An acidic helix poses a chemical problem for an antibody: its small patches of nonpolar surface lie among glutamates, which are costly to strip of water unless they receive polar partners. The target here, a DUF1902 domain-containing protein from Alphaproteobacteria, offers such a site, and the binder is an antibody Fv. No experiments are involved; all structures and binding effects are computed predictions.

Target sequence: MTYEVQQFTICDGWVNTWTVHHEDGSSAPETFPTEEEALAALAEFLSEIEEEIAAGQRDEDEGYTSDEFRIAKAGAP

Starting design: VH: QVQLVQSGAEVKKPGSSVKVSCKASGYNLKSDIIHWVRQAPGQGLEWIGYILPILDKEEYNQKFKDKATITADESTNTAYMELSSLRSEDTAVYYCARYNKTPLYWGQGTLVTVSS VL: DIQMTQSPSTLSASVGDRVTITCSASSSIDEVHWYQQKPGKAPKLLIYTTSNLESGVPARFSGSGSGTEFTLTISSLQPDDFATYYCHQTDETPTTFGQGTKVEVK

A model of the two together, with the target as the first chain:
Amino acid sequence: MTYEVQQFTICDGWVNTWTVHHEDGSSAPETFPTEEEALAALAEFLSEIEEEIAAGQRDEDEGYTSDEFRIAKAGAP
Amino acid sequence: QVQLVQSGAEVKKPGSSVKVSCKASGYNLKSDIIHWVRQAPGQGLEWIGYILPILDKEEYNQKFKDKATITADESTNTAYMELSSLRSEDTAVYYCARYNKTPLYWGQGTLVTVSS
Amino acid sequence: DIQMTQSPSTLSASVGDRVTITCSASSSIDEVHWYQQKPGKAPKLLIYTTSNLESGVPARFSGSGSGTEFTLTISSLQPDDFATYYCHQTDETPTTFGQGTKVEVK
């Protein structure tokens, strides 16, 4: 069983907007083997956004809020 | 050096409550998953729940959802677990533990003894 | 919920023995973690993600498995290895531990 980070979009609802690019040129939705790893990846992402805003590298209105995201089993609607 | 330092042992009467602290040093706990695990005397390990402060998210083992309340104070870099309506079967060592790329780095544990 | 069952519950062994502890999951999972615990101490991570040795853990420890069956092996038991061992799944909540395996001197 694998997990993914989903982002809420107005047009499509909850979708996985994260992509892994492989060395052979292919790509796939990013997934994680455990729920804990998916949670940690989301937390790291939000932490990096907060750091970018604090450093002046990103405007405050270009940030994200935690309720835009959820963890779901991969492929779930 | 990353450390989780827990508050000292507690002796409590049945029906009272206790709040165990878990202070992180060497890192900011805001973006980390902080778990609470208990171990009753002579028993195995039992997961209570976690908090992930940056997501404002807590999750509890169903067994403990009416017993434990997990919180965090980002300004003091400290996580807390409060146990309510204590009974003698709540006597255990309570651990906090953090996930950081490797599974669970543990605090030293807090013995909570409930006796009349 | 995913139940983790360890075998054996208690194991008597001598220094130099090869020790194998098994952990069975009630449904298929991707990985387990292994902890060592000595009396009065917090658990210590030995192996994460089934087979990766934590920093500072002796090479005599190894892990393997997939699906529902996972093993921890100590190739040549040392005096420091008499302890209780736990497997742990974090695939989904509630995360669960095996009941523990006590390795004691024969």
């Amino acid at each position: 069983m694998t997990y993914e980070v989903q982002q809420f979009t107005i047009c499509d609802g909850w979708v996985n907007t994260w992509t892994v690019h492989h060395e052979d040129g292919s790509s796939a939705p990013e997934t994680f083997p455990t729920e804990e790893e998916a949670l940690a990846a989301l937390a790291e992402f939000l932490s990096e956004i907060e750091e970018e805003i604090a450093a002046g590298q990103r405007d405050e209105d270009e940030g994200y809020t935690s309720d835009e995201f959820r963890i779901a089993k991969a492929g779930a609607p | 050096q990353v450390q989780l330092v827990q508050s000292g042992a507690e002796v409590k009467k049945p029906g009272s409550s206790v709040k165990v602290s878990c202070k992180a040093s060497g890192y900011n706990l805001k973006s980390d998953i902080i778990h609470w695990v208990r171990q009753a005397p002579g028993q195995g390990l039992e997961w209570i729940g976690y908090i992930l402060p940056i997501l404002d998210k807590e999750e509890y083992n169903q067994k403990f959802k009416d017993k434990a309340t997990i919180t965090a104070d980002e300004s003091t870099n400290t996580a807390y677990m409060e146990l309510s309506s204590l009974r003698s079967e709540d006597t255990a060592v309570y651990y906090c533990a953090r996930y950081n790329k490797t599974p669970l780095y543990w605090g030293q544990g807090t013995l909570v003894t409930v006796s009349s | 919920d995913i139940q983790m069952t360890q075998s054996p519950s208690t194991l008597s062994a001598s220094v130099g023995d090869r020790v194998t502890i098994t952990c069975s999951a009630s449904s298929s999972i991707d990985e387990v973690h292994w902890y060592q615990q000595k009396p009065g101490k917090a658990p210590k991570l030995l192996i994460y993600t089934t087979s990766n040795l934590e920093s500072g853990v002796p090479a005599r420890f190894s892990g393997s498995g997939s699906g529902t069956e996972f093993t921890l092996t100590i190739s040549s038991l040392q005096p420091d290895d008499f302890a209780t061992y736990y497997c742990h799944q974090t695939d989904e909540t509630p995360t669960t531990f095996g009941q523990g395996t006590k390795v004691e001197v024969k």

Numbering runs sequentially along each chain. Binder residues are marked heavy or light, and the others belong to the target.

At the start, heavy CDR-H2 lies along the target helix from L39 to E50, heavy K30 forms a salt bridge with E50, and heavy H35 hydrogen-bonds to E36. The light chain meets Y3 and the stretch from P33 to E37. Each round modifies the best design so far and is compared with it.

## Round 1: heavy Y50E

Heavy Y50E, in CDR-H2, reduces predicted binding. The tyrosine rests against target L39, whereas the variant has no reliable modelled placement. A charged carboxylate is probably a poor substitute for an aromatic ring beside leucine, so the tyrosine stays.

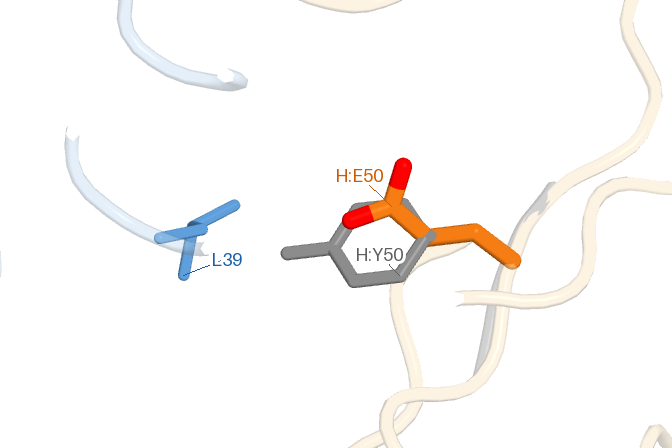
Heavy Y50E is overlaid on the earlier pose near target L39, with the old side chain gray, the new one orange and target residues blue. Only one of the repeated predictions is pictured each time, with dashes for its possible hydrogen bonds; the text follows the consensus of the predictions, so the two can differ.

## Round 2: heavy L55T

With heavy L55T, predicted binding is reduced. This CDR-H2 leucine contacts target L42 and S66, and with threonine the docking becomes uncertain. The shorter, more polar side chain may fail to cover L42. Leucine is retained.

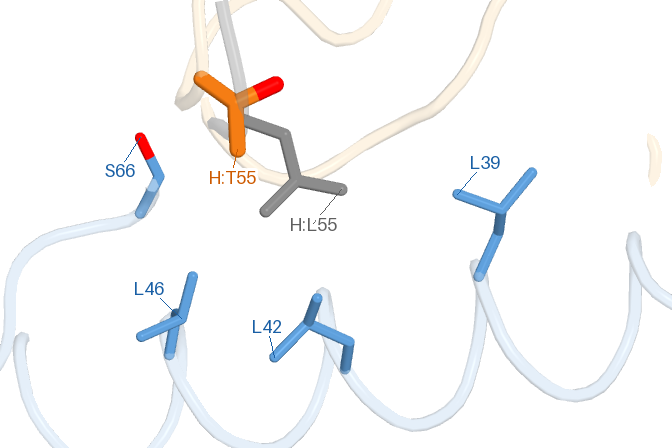
Heavy L55T is overlaid on the earlier pose with target L39, L42, L46 and S66.

## Round 3: heavy I54F

Heavy I54F also reduces predicted binding and is discarded. The CDR-H2 isoleucine fits against target A43, L46, S47 and E50, but phenylalanine yields no dependable arrangement. Both are hydrophobic, which suggests that shape matters here.

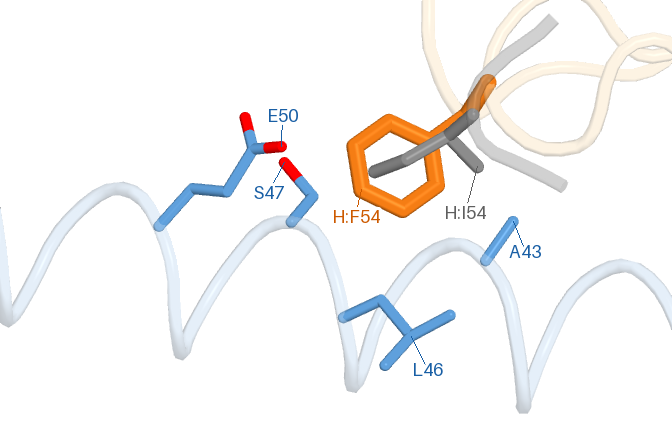
Heavy I54F is shown with target A43, L46, S47 and E50.

## Round 4: heavy S31D and I54N

Combining heavy S31D and I54N reduces predicted binding, and neither is kept. The CDR-H1 serine and the isoleucine both contact target A43, and the variant cannot be placed with confidence. Added charge near an acidic helix or lost nonpolar surface could be responsible; this round cannot separate them.

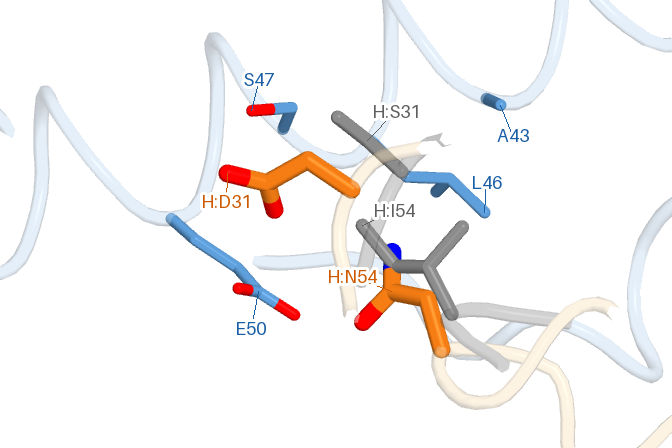
Heavy S31D and I54N are overlaid on the earlier pose with target A43, L46, S47 and E50.

## Round 5: light T93M

Light T93M, in CDR-L3, improves predicted binding and is carried forward. The backbone hydrogen bond to target E35 survives, and methionine adds contact with E35 and E36. Glutamate has a nonpolar stem beneath its charge, which a long, flexible side chain can plausibly cover.

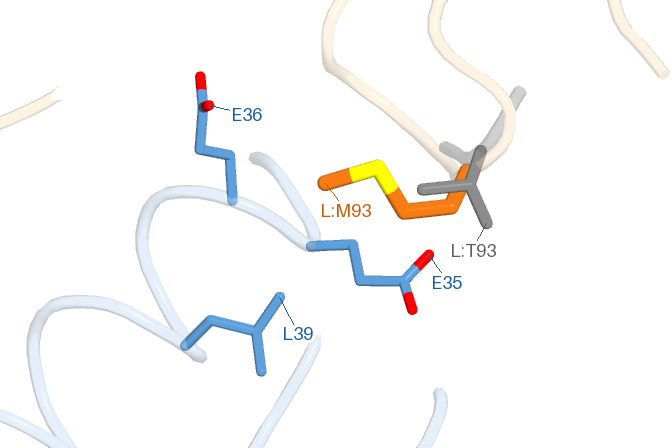
Light T93M is shown with target E35, E36 and L39.

## Round 6: light D30N and D91Q

Together, light D30N and D91Q greatly improve predicted binding, and both are adopted. In CDR-L1, light N30 keeps the aspartate's contact with target P33. In CDR-L3, light Q91 keeps the backbone hydrogen bonds with Y3 and E35. Both new amides also hydrogen-bond to the backbone of M1 and P33.

Unlike a carboxylate, an amide can donate hydrogen bonds, and it brings no negative charge to this acidic target. Either property may help, and neither change can be credited alone.

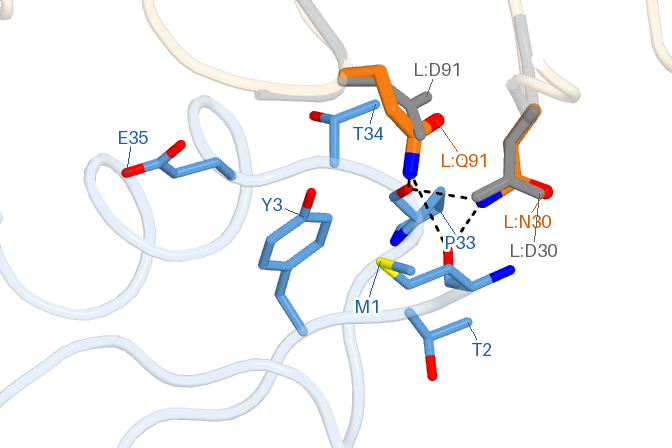
Light D30N and D91Q are shown with target M1, T2, Y3, P33, T34 and E35.

## Round 7: heavy L104W

Predicted binding is improved by heavy L104W, which joins the best design so far. The CDR-H3 leucine has no stable contact with the target, while tryptophan lies against E36 and hydrogen-bonds to it. The indole probably suits glutamate by offering both a broad surface and an NH donor. Heavy K101 also gains contact with target E44.

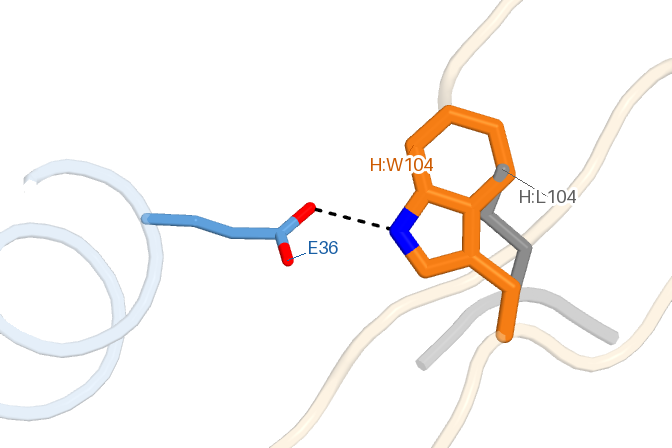
Heavy L104W is shown with target E36.

## Round 8: heavy K101L

Heavy K101L leaves predicted binding unchanged and is not adopted. The CDR-H3 lysine's salt bridge with target E44 gives way to leucine contacts with E37 and A40, and heavy S31 settles against A43. These gains may offset the lost charge pair.

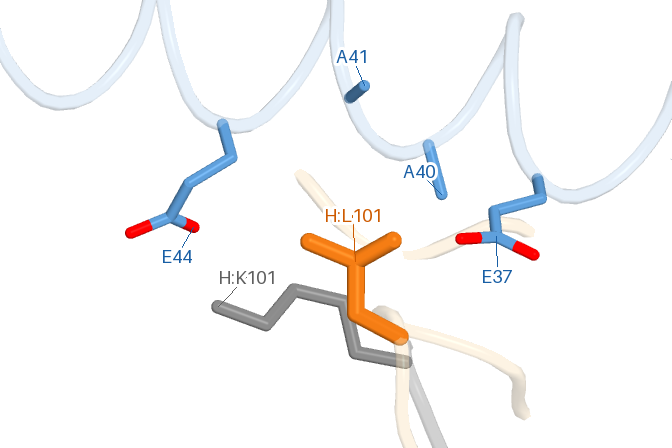
Heavy K101L is shown with target E37, A40, A41 and E44.

## Round 9: heavy S31T and L52F

With heavy S31T and L52F, predicted binding is sharply reduced, and both are dropped. Threonine, like serine, only grazes target A43 and S47, and phenylalanine keeps the CDR-H2 leucine's partners, L39 and A43. However, heavy I54 loses E50 and heavy K57 loses L39, although light E92 gains a hydrogen bond to Y3. Extra bulk may displace CDR-H2, but neither change is tested alone.

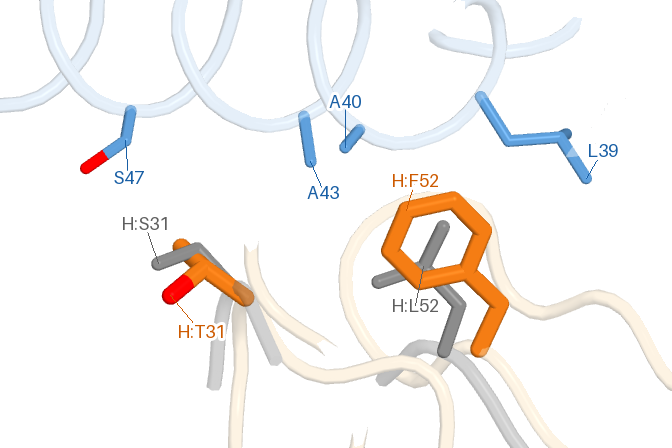
Heavy S31T and L52F are shown with target L39, A40, A43 and S47.

## Round 10: light T90Q

Light T90Q, in CDR-L3, reduces predicted binding, so threonine stays. Glutamine preserves the contact with target E36 and adds a hydrogen bond, while heavy I33 gains contact with E36 and heavy L55 with L39. Yet heavy W104 no longer lies against E36. The longer side chain may disturb a glutamate that is already well surrounded.

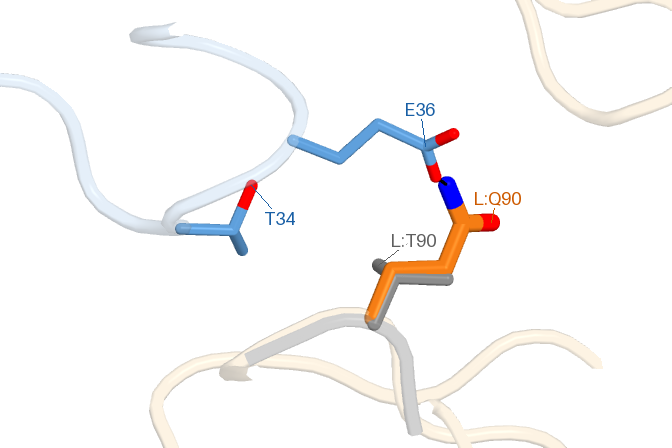
Light T90Q is shown with target T34 and E36.

## Round 11: heavy K57L and K101L

Predicted binding is unchanged by heavy K57L with K101L, and both lysines remain. In CDR-H2, heavy L57 only brushes target L39, which the lysine contacts more fully. Heavy L101 trades E44 for A40, and heavy S31 again meets A43. Neither lysine appears essential.

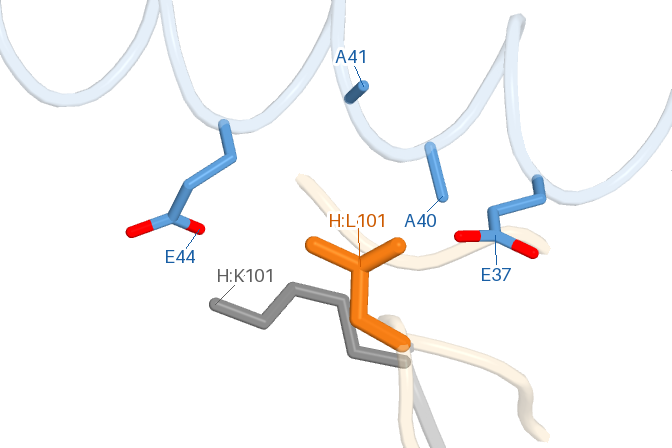
Heavy K101L is shown with target E37, A40, A41 and E44.

## Round 12: heavy S31G

After heavy S31G, predicted binding is unchanged. Serine and glycine both make only marginal contact with target A43 and S47, so the hydroxyl seems to contribute little. The design keeps serine.

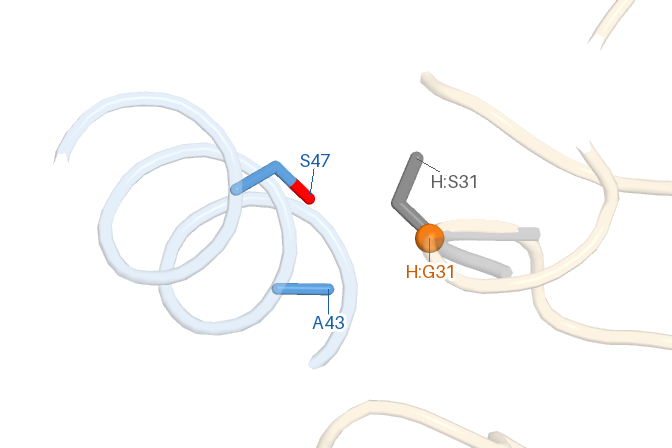
Heavy S31G is shown with target A43 and S47.

## Round 13: heavy H35R and Y99R

Heavy H35R with Y99R greatly reduces predicted binding, and the pair is rejected. The CDR-H1 histidine hydrogen-bonds to target E36, and the CDR-H3 tyrosine covers E36 and A40. With the arginines, no trustworthy complex emerges. Their charge complements the target, but one or both may fit poorly around E36.

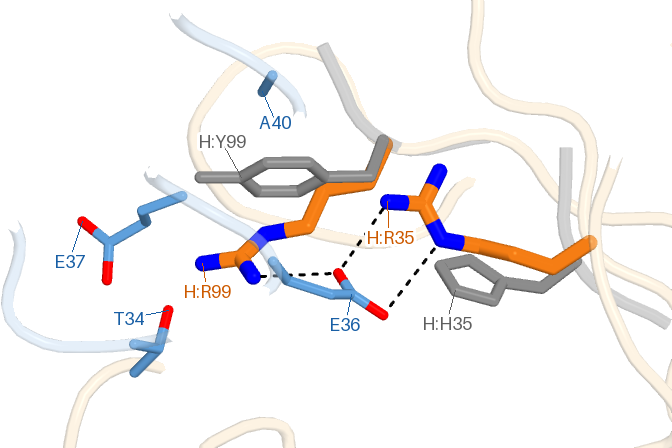
Heavy H35R and Y99R are shown with target T34, E36, E37 and A40.

## Round 14: light S28R

Light S28R, in CDR-L1, leaves predicted binding unchanged and is set aside. Neither residue makes a lasting contact with the target, so the added charge is probably too remote to matter.

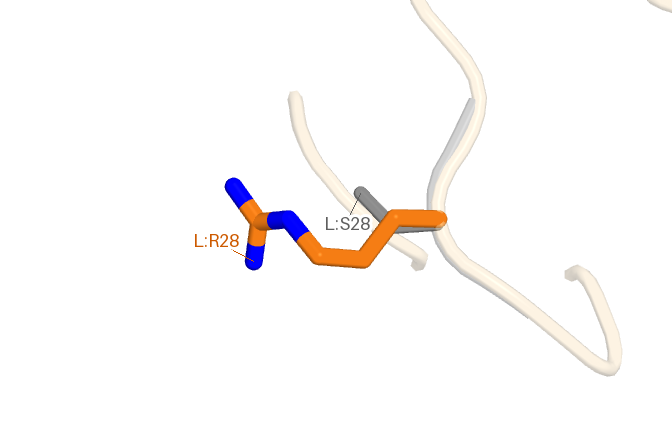
Light S28R is shown, with no target residue close enough to draw.

## Round 15: heavy K57E

Predicted binding is unchanged with heavy K57E, which is not kept. Contact with target L39 becomes slight, as it does with leucine. Tolerance of reversed charge suggests that this position is peripheral.

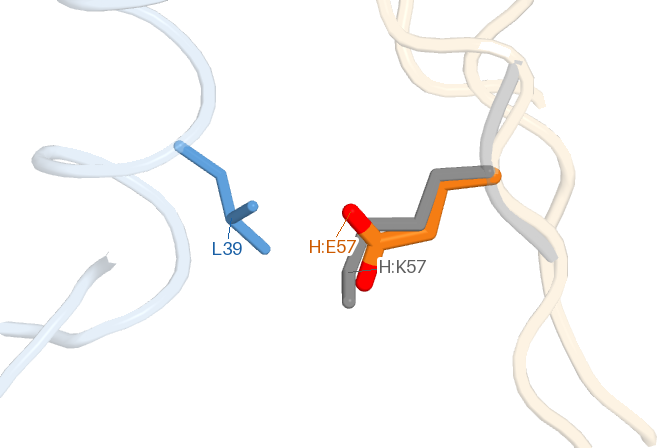
Heavy K57E is shown with target L39.

## Round 16: light E31W

Light E31W reduces predicted binding, so glutamate remains. This CDR-L1 residue contacts target T34 and sits near the like charge of E37. Tryptophan removes that apparent repulsion and touches P33, T34 and E37. These contacts do not explain the loss.

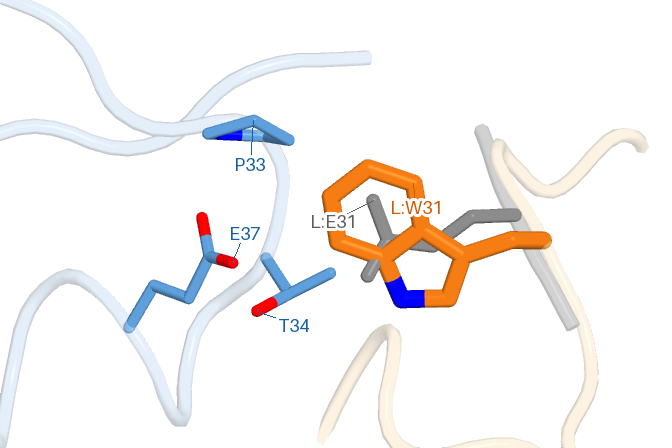
Light E31W is shown with target P33, T34 and E37.

## Round 17: heavy L52R

With heavy L52R, predicted binding is greatly reduced, and leucine is retained. It normally lies against target L39 and A43, while arginine leaves the binding orientation unresolved. Together with the phenylalanine variant, this suggests a nonpolar site with little room to spare.

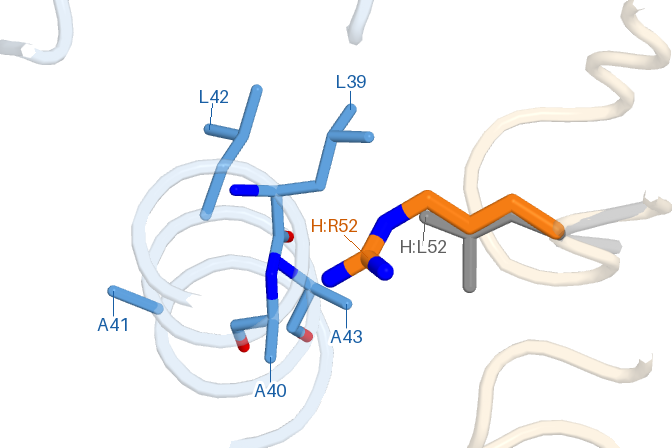
Heavy L52R is overlaid on the earlier pose with target L39, A40, A41, L42 and A43.

## Round 18: light E92Q

Light E92Q, in CDR-L3, leaves predicted binding unchanged and is not adopted. Glutamate skims target Y3, E35 and K73, and glutamine skims only Y3 and E35. Replacing an acid with an amide seems to offer little where contact is so light.

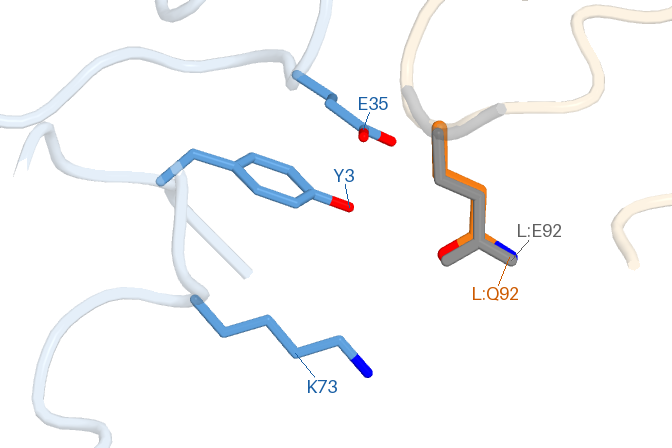
Light E92Q is shown with target Y3, E35 and K73.

## The resulting design

The best design overall is that of round 7, carrying light T93M, D30N and D91Q and heavy L104W. Its predicted binding is greatly improved over the start, and its interface is modelled with confidence.

Final design: VH: QVQLVQSGAEVKKPGSSVKVSCKASGYNLKSDIIHWVRQAPGQGLEWIGYILPILDKEEYNQKFKDKATITADESTNTAYMELSSLRSEDTAVYYCARYNKTPWYWGQGTLVTVSS VL: DIQMTQSPSTLSASVGDRVTITCSASSSINEVHWYQQKPGKAPKLLIYTTSNLESGVPARFSGSGSGTEFTLTISSLQPDDFATYYCHQTQEMPTTFGQGTKVEVK

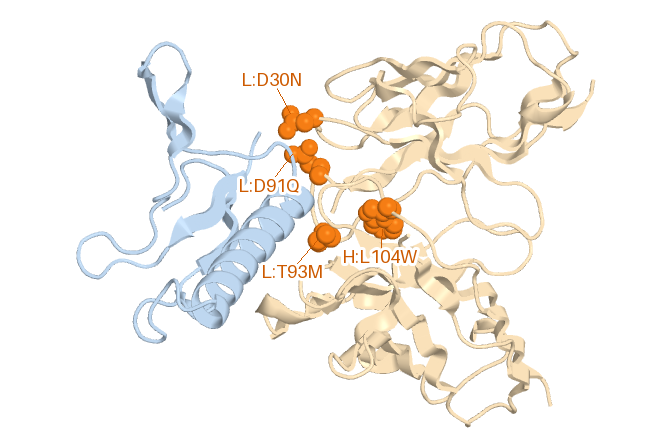
The whole final complex is shown with the target pale blue, the binder pale orange and side chains that differ from the start as orange spheres.

Along the target's nonpolar strip of L39, L42, A43 and L46, the predictions favor aromatic heavy Y50 and aliphatic heavy L52, I54 and L55. Around target E36, they favor hydrogen bonds from heavy H35 and W104, with cover from heavy Y99, compact light T90 and flexible light M93. At the target backbone of M1 and P33, they favor the neutral amides light N30 and Q91 as a pair, alongside the CDR-L3 backbone bonds to Y3 and E35.

The predictions are indifferent to the single changes tried at light S28 and E92 and heavy S31, K57 and K101. They disfavor extra bulk or polarity against the nonpolar strip, paired arginines or a longer light residue 90 around E36, and tryptophan at light 31. On this acidic surface, they favor close-fitting side chains and well-placed hydrogen bond donors over simply adding positive charge.